User: How can a small protein grip a surface where an exposed strand and nonpolar side chains lie among charged ones? My target is a bacterial RelE/ParE family toxin from a type II toxin-antitoxin system, and my design is an 82-residue minibinder.

Target: MPYEIILAPEAVEDLRGLRADVRQKVREAIETFLKYEPTKVSKSRIKRLRGMSRPQYRLRVDEIRVFYDVTDETVEILAIVPKLEAETWLAQEGEPDEGSSPSGNSERSI

Starting binder: MRLSDRELFRRVMRYLRRREPEVYRRLLRILRRMRRRFRGETFGVILPIEGEPTSLFFAVDPETGDFSSPGADEDFLRRVLR

This is the structural model for those sequences.
């Protein structure tokens, strides 16, 4: 069964703000990689963000980063940001695991 | 097609209820959960459709029920609206 994919309000606005060709690439990547195996970590596409309770994962699409959580059969896309803004977004919007300090070491490459 | 977002949403829901009842029920459960989570804000949904190579993609205003398509699958929407 494929996952239900939800875009949070910020992600809807992020997607709307992309150029049409970039938006199409992001949509295709979400369907290709997140519909059936959103937790399948890989070197080039999906990374688990250790030390973070939210977001749990990041999908790479060229110069775009898609941050999302996975629960049961649902993927919740929290943000779709340029690579250059990804660390800032995580610092401002990320929720680290309880009691832990999310250092830059746990987010080696965004 | 130049339907308003509200009219488009009504047609999509009618189509799903008639032709894809399981997808319709899943969408209703999603809408209920997400209205609580995203009170007063638009959120997006991508739903798989059985027998279709692509999924339905649309945004929904949980307070008004208004529908918008920020990059939705145009081929699917054309079939729904034919």
């Amino acid at each position: 069964m494929p996952y239900e994919i939800i875009l949070a309000p910020e992600a809807v606005e992020d997607l709307r703000g992309l150029r049409a060709d970039v938006r199409q690439k992001v949509r295709e990547a979400i369907e290709t990689f997140l519909k059936y195996e959103p937790t399948k970590v890989s070197k080039s596409r999906i990374k688990r963000l250790r030390g973070m309770s939210r977001p749990q994962y990041r999908l790479r699409v060229d110069e775009i980063r898609v941050f999302y959580d996975v629960t049961d059969e649902t993927v919740e896309i929290l943000a779709i940001v340029p690579k250059l803004e990804a660390e800032t977004w995580l610092a401002q919007e990320g929720e680290p695991d309880e009691g832990s300090s999310p250092s830059g070491n746990s987010e080696r490459s965004i | 097609m130049r339907l308003s977002d509200r009219e488009l949403f009504r047609r999509v829901m009618r189509y799903l209820r008639r032709r894809e009842p399981e997808v319709y029920r899943r969408l209703l459960r999603i809408l209920r959960r997400m209205r609580r989570r995203f009170r007063g804000e638009t959120f997006g949904v991508i739903l798989p459709i059985e027998g279709e190579p692509t999924s339905l993609f649309f945004a929904v205003d949980p307070e008004t029920g208004d529908f918008s398509s920020p990059g939705a699958d145009e081929d699917f929407l054309r079939r729904v609206l034919r």

Expert: Binding displaces water, so a binder has to cover nonpolar surface while giving buried polar groups new partners. All structures and binding effects here are computed rather than measured, and may be mistaken.

User: Rate F43L in the binder: does it help, hurt or make no difference?

Expert: It is predicted to hurt. Phe43, in the binder's first strand, only grazes target Leu7 and Val12. The leucine variant cannot be placed reliably on the target, so its contacts offer no explanation. The starting design remains the current lead.

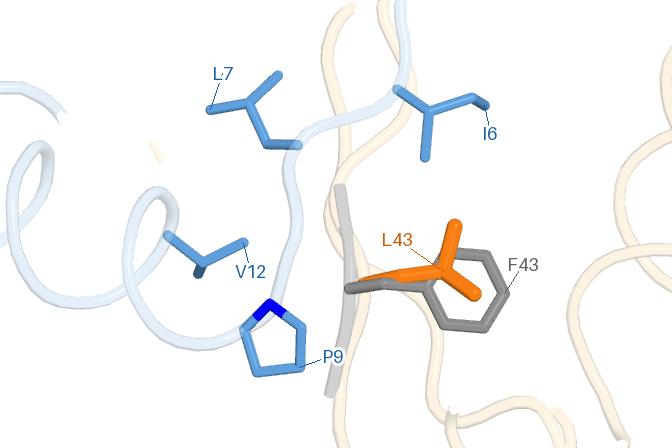
F43L near target Ile6, Leu7, Pro9 and Val12, with the old side chain gray, the new one orange and target residues blue. The close-ups each come from a single predicted structure, whose polar contacts are dashed; some don't hold up in repeat predictions, and the text doesn't count them.

User: Would the R26Q variant lose grip on the target?

Expert: No, its predicted grip stays about the same. Arg26, in the binder's second helix, rests against target Glu4 and forms a salt bridge with it, whereas glutamine hardly reaches it. Packing on target Ile6 and Pro2 also thins. The bridge appears dispensable, and the lead is unchanged.

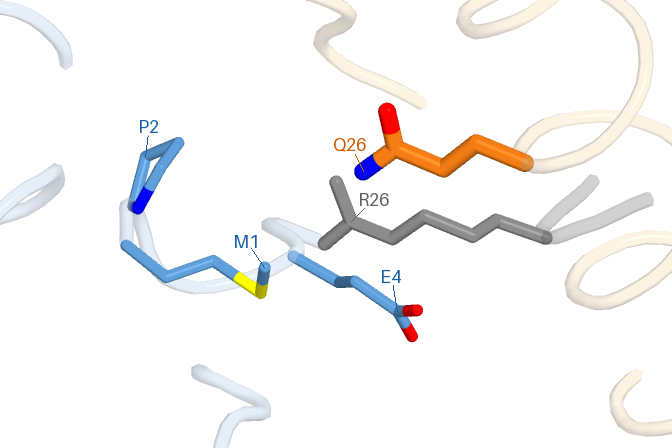
R26Q beside target Met1, Pro2 and Glu4.

User: Is it correct that A59V outperforms the current lead?

Expert: Correct, it is predicted to bind better. Ala59, in the binder's second strand, just brushes target Val12 and Arg16. Valine settles against Val12, and its two extra carbons probably cover more of that nonpolar patch. This variant becomes the current lead.

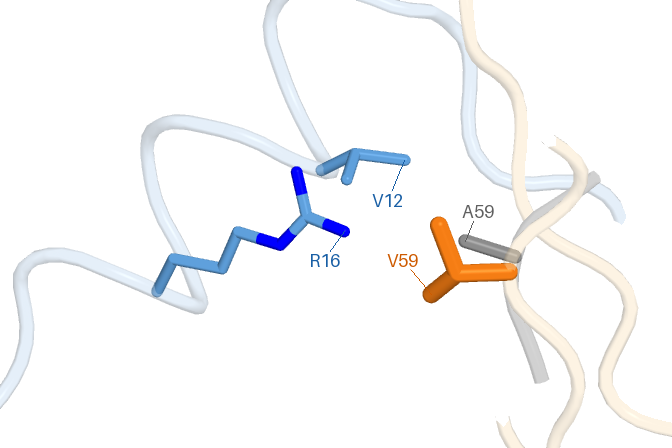
A59V beside target Val12 and Arg16.

User: I need a binder at least as good as the current lead. Does G44I+P48F+S55I clear that bar?

Expert: Yes, and its predicted binding is far better. In the binder's first strand, Ile44 keeps glycine's backbone hydrogen bond to target Leu7 and adds packing on Leu7 and Val12. Phe48 retains proline's contact with target Lys35, but not Pro2. In the second strand, Ile55 trades backbone hydrogen bonding with target Arg27 and Glu31 for packing on Arg27.

Elsewhere, binder Ile30, Phe43 and Pro53 gain contacts with target Ile6, Pro9 and Glu31, respectively, while binder Val45 and Phe57 lose some packing and Arg33 loses its bridge to target Glu4. Greater nonpolar burial may explain the gain, but no single substitution can take the credit. All three carry forward.

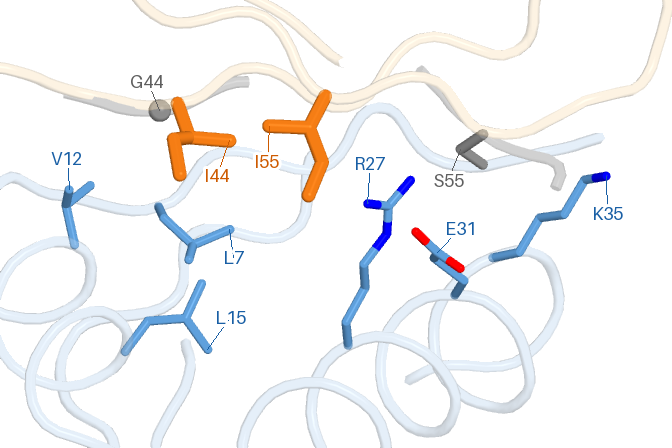
G44I and S55I among target Leu7, Val12, Leu15, Arg27, Glu31 and Lys35.

User: Is I55F+D73E predicted to strengthen or weaken binding?

Expert: To weaken it greatly. Binder Phe55 gives up isoleucine's packing on target Arg27 and only skims Glu31. In a binder loop, Asp73 forms a salt bridge with that same arginine, but the longer glutamate finds no lasting partner despite its equal charge. Losing both holds on Arg27 is a plausible cause. Neither substitution is kept.

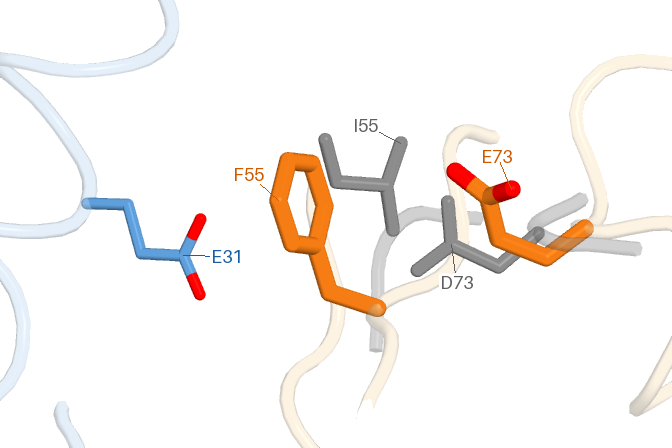
I55F+D73E with target Glu31, the old binder superimposed on the new pose.

User: How does E41M rate: helpful, harmful or neutral?

Expert: Neutral, by prediction. Glutamate and methionine at this binder loop position both lie against target Pro9, suggesting that the contact needs no charge. Binder Arg33 loses its hydrogen bond to target Thr74 at no evident cost. The lead keeps Glu41.

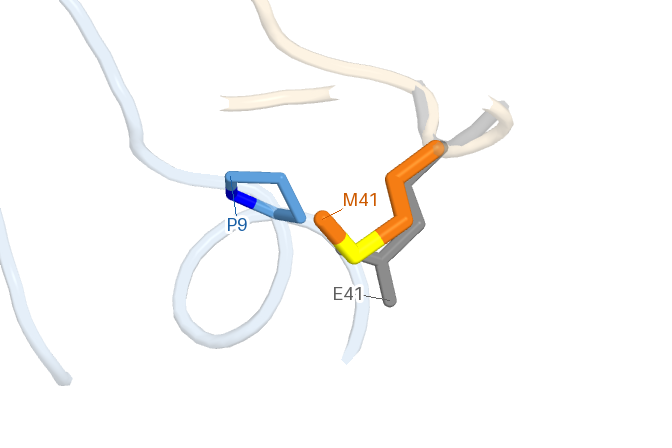
E41M beside target Pro9.

User: If M34L+I44G were made, would it lose grip?

Expert: No, its grip is expected to tighten. Leu34, in the binder's second helix, contacts target Ile6 as methionine does. Restoring binder Gly44 removes packing on target Leu7 and Val12 but preserves the backbone hydrogen bond. Binder Ile55 now reaches Leu7 and Phe57 reaches Val12, perhaps compensating, and binder Arg29 gains a salt bridge to target Glu4.

Both substitutions enter the current lead. Their separate effects are unknown, but a member of a successful group, here Ile44, can evidently be unnecessary.

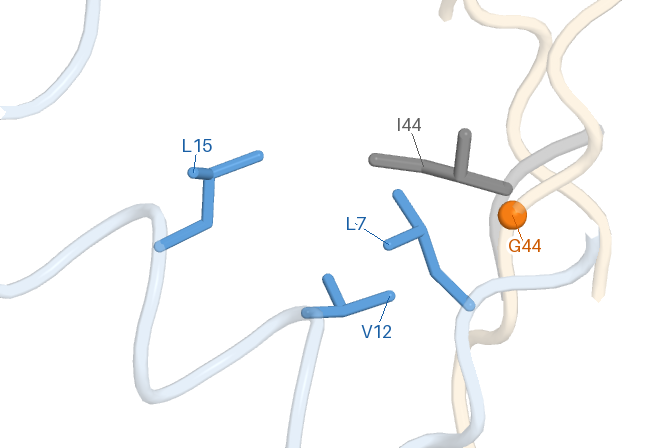
I44G near target Leu7, Val12 and Leu15.

User: Is it fair to say R37L+F38Y+F43N outperforms the current lead?

Expert: No, it is predicted to underperform badly. Arg37, in the binder's second helix, bridges to target Glu76 while sitting near the like-charged Arg54; leucine has no stable contact. In the following loop, Tyr38 preserves phenylalanine's packing on target Ala8 and Pro9 and adds packing and a hydrogen bond with Glu76. Binder Asn43 reduces the packing on target Pro9 to a glancing touch. The losses seem to outweigh the new bond, though the blame cannot be divided. The lead stands.

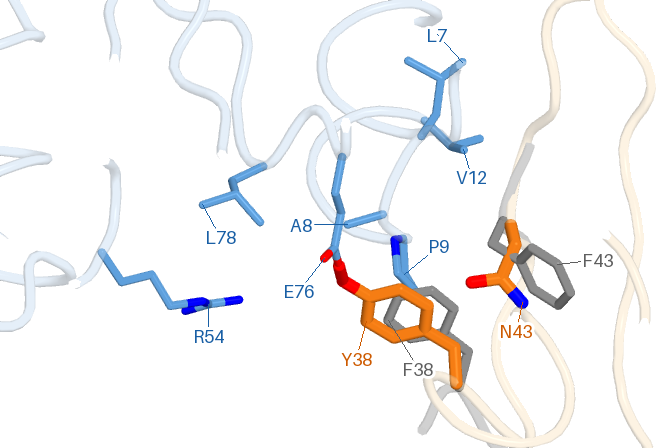
F38Y and F43N with target Leu7, Ala8, Pro9, Val12, Arg54, Glu76 and Leu78.

User: Does L34W+I55Q at least match the current lead?

Expert: No, its predicted binding falls far short. Binder Trp34 extends beyond leucine's partner, target Ile6, to Thr74 and Glu76. Binder Gln55 replaces packing on target Leu7 and Arg27 with hydrogen bonds to Arg27 and Glu31. Binder Phe48 and Phe57 gain contacts, while Ile30, Phe43 and Pro53 lose some. The bulky tryptophan may shift the fit, or glutamine's bonds may not repay the cost of shedding water. Both are dropped.

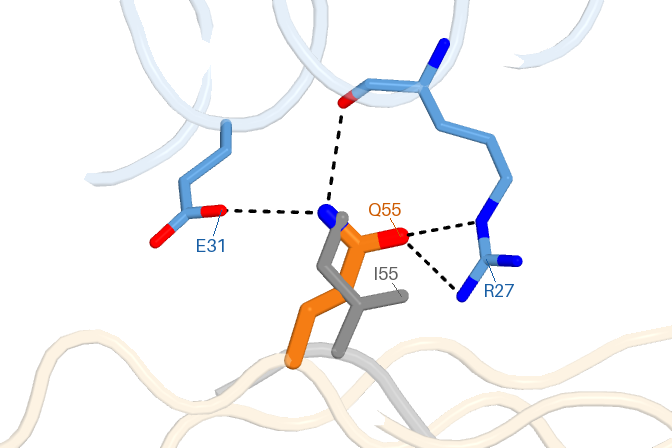
I55Q near target Arg27 and Glu31, the old binder superimposed on the new pose.

User: Should D73N strengthen or weaken binding?

Expert: It is predicted to weaken it. Asparagine is about the size of aspartate but uncharged, and the binder's salt bridge to target Arg27 fades to a faint contact. Binder Arg29 also loses its bridge to target Glu4. This single substitution suggests that the charge pair with Arg27 matters, and Asp73 stays.

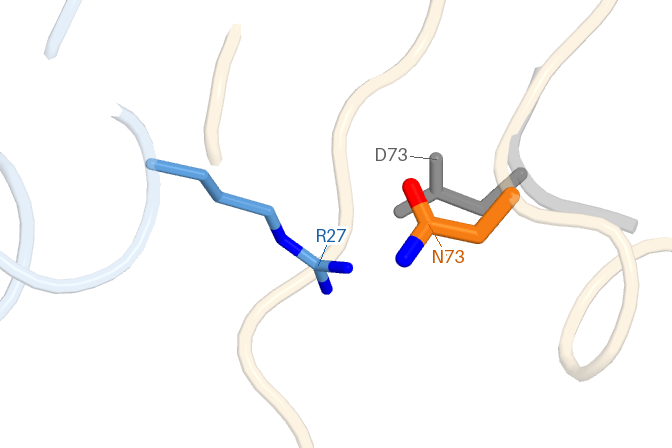
D73N beside target Arg27.

User: Rate T42E: does it help, hurt or neither?

Expert: Neither, in the prediction. Thr42, in a binder loop, lightly touches target Pro9, Val12 and Arg16. Glutamate leans on Val12 and forms a salt bridge with Arg16. Dehydrating and ordering a flexible charged side chain may cancel that benefit. The lead keeps threonine.

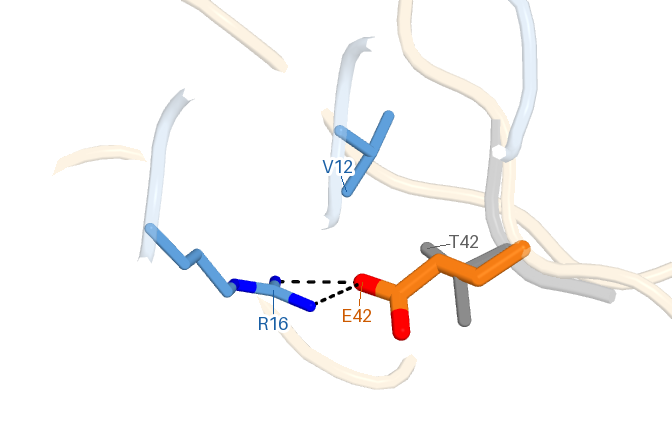
T42E beside target Val12 and Arg16.

User: Would R29D+I30L+E41D loosen the binder's grip?

Expert: No, the modelled grip is about the same. In the binder's second helix, Asp29 loses arginine's bridge to target Glu4, while Leu30 preserves isoleucine's packing on Glu4 and Ile6. Binder Asp41 still meets target Pro9. Unless the effects offset each other, a bridge to Glu4 again looks optional. None is adopted.

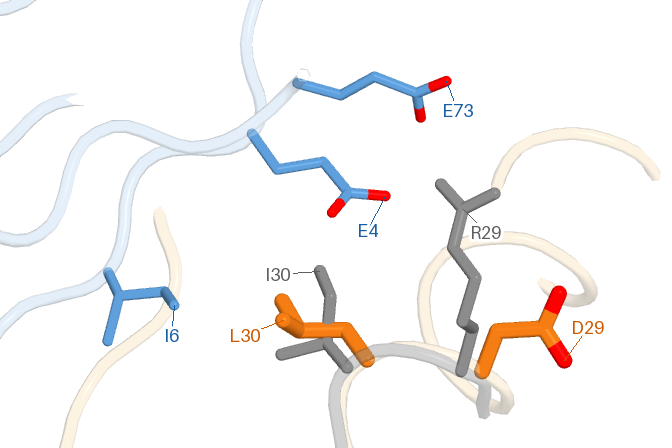
I30L and R29D near target Glu4, Ile6 and Glu73.

User: Is it correct that L34E+I55F+A72L beats the current lead?

Expert: Incorrect; it is predicted to bind worse. Binder Glu34 still contacts target Ile6, and binder Phe55 keeps target Leu7 and Arg27 while adding target Leu15 and Ile30. Binder loop position 72 makes no lasting contact as either residue. The extra packing does not explain the decline, though placing a charge against nonpolar Ile6 might. The lead is unchanged.

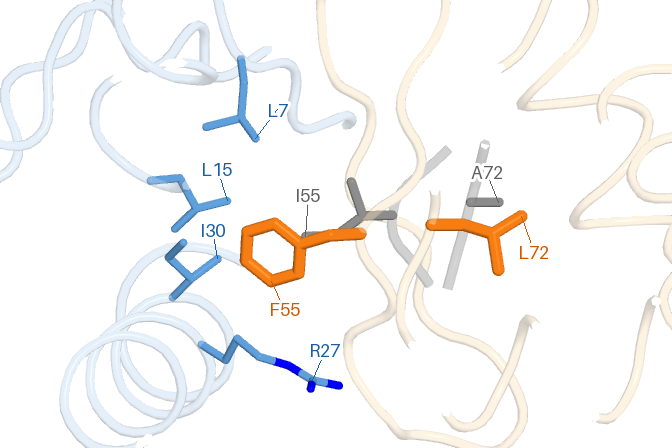
I55F and A72L with target Leu7, Leu15, Arg27 and Ile30.

User: Is R26V at least as good as the current lead?

Expert: Yes, its predicted binding roughly matches. In this lead, binder Arg26 rests on target Glu4 without a salt bridge, and valine does likewise. As with glutamine, the charge seems unimportant here. Arg26 remains.

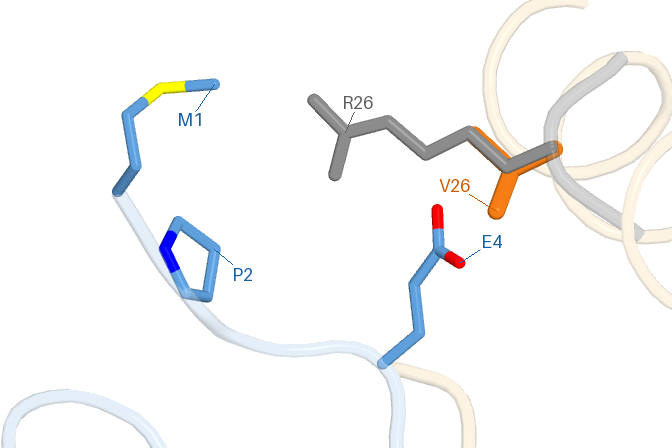
R26V beside target Met1, Pro2 and Glu4.

User: Is F38L+T42Y expected to strengthen or weaken binding?

Expert: It is expected to weaken it sharply. Binder Leu38 loses the ring's contacts with target Ala8 and Pro9, while binder Tyr42 turns threonine's light touch on target Val12 into packing. Among other shifts, binder Phe43 leaves target Pro9, and binder Phe48 moves from target Lys35 to Glu31. Uncovering Ala8 and Pro9 is a likely cost, although tyrosine could contribute. Neither is kept.

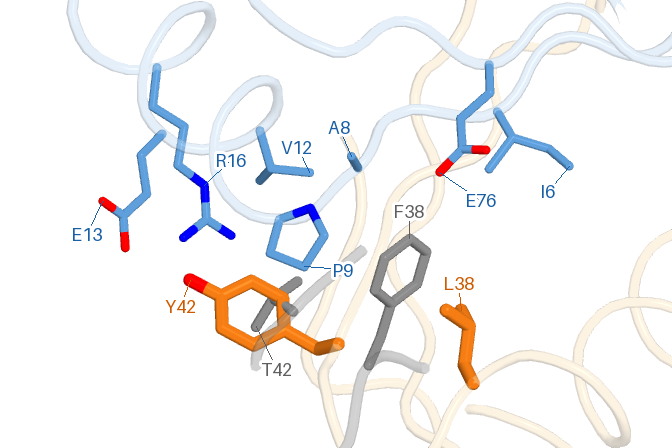
T42Y and F38L with target residues including Ala8, Pro9, Val12 and Arg16.

User: And L34M+F38S+E41W: helpful, harmful or neutral?

Expert: Very harmful to predicted binding. Binder Met34 and Trp41 maintain the contacts with target Ile6 and Pro9, respectively, but the small, polar Ser38 no longer holds target Ala8 and Pro9. Binder Arg33 regains its bridge to target Glu4 without rescuing the variant. The missing ring is again a suspect, though its effect is not isolated. The lead stands.

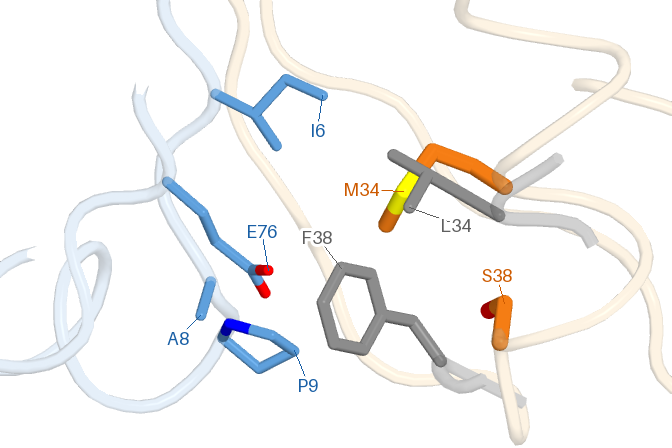
F38S and L34M near target Ile6, Ala8, Pro9 and Glu76.

User: Which design is best overall?

Expert: The one carrying M34L+P48F+S55I+A59V, with position 44 back at glycine. It is predicted to bind far better than the start, and its interface is modelled with confidence.

Final binder: MRLSDRELFRRVMRYLRRREPEVYRRLLRILRRLRRRFRGETFGVILFIEGEPTILFFVVDPETGDFSSPGADEDFLRRVLR

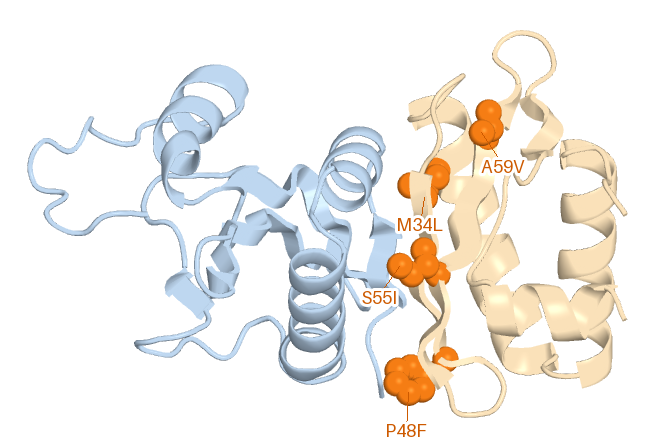
The final complex, with the target pale blue, the binder pale orange and side chains that differ from the start as orange spheres.

User: What does this target want from a binder?

Expert: The predictions favor a paired strand surrounded by fitted nonpolar side chains. Binder Gly44 and Ile46 make backbone hydrogen bonds with target Leu7 and Ile5. Around them, medium-sized aliphatic residues suit the surface: binder Leu34 on target Ile6, Ile55 on target Leu7 and Arg27, and Val59 near target Val12. Only the valine's benefit is shown on its own. The favored design also has phenylalanines at 38 and 43 over target Pro9, at 48 against target Lys35 and at 57 against target Val12. The best-supported charge pair is binder Asp73 with target Arg27.

Binder positions 26, 29, 30 and 41 tolerate the substitutions in the neutral variants, and bridges to target Glu4 or Arg16 bring no evident gain. The predictions argue against replacing binder Phe43 or Asp73. From combined substitutions only, they also discourage replacing Phe38, putting tryptophan or glutamate at 34, and putting phenylalanine or glutamine at 55, even where these add contacts.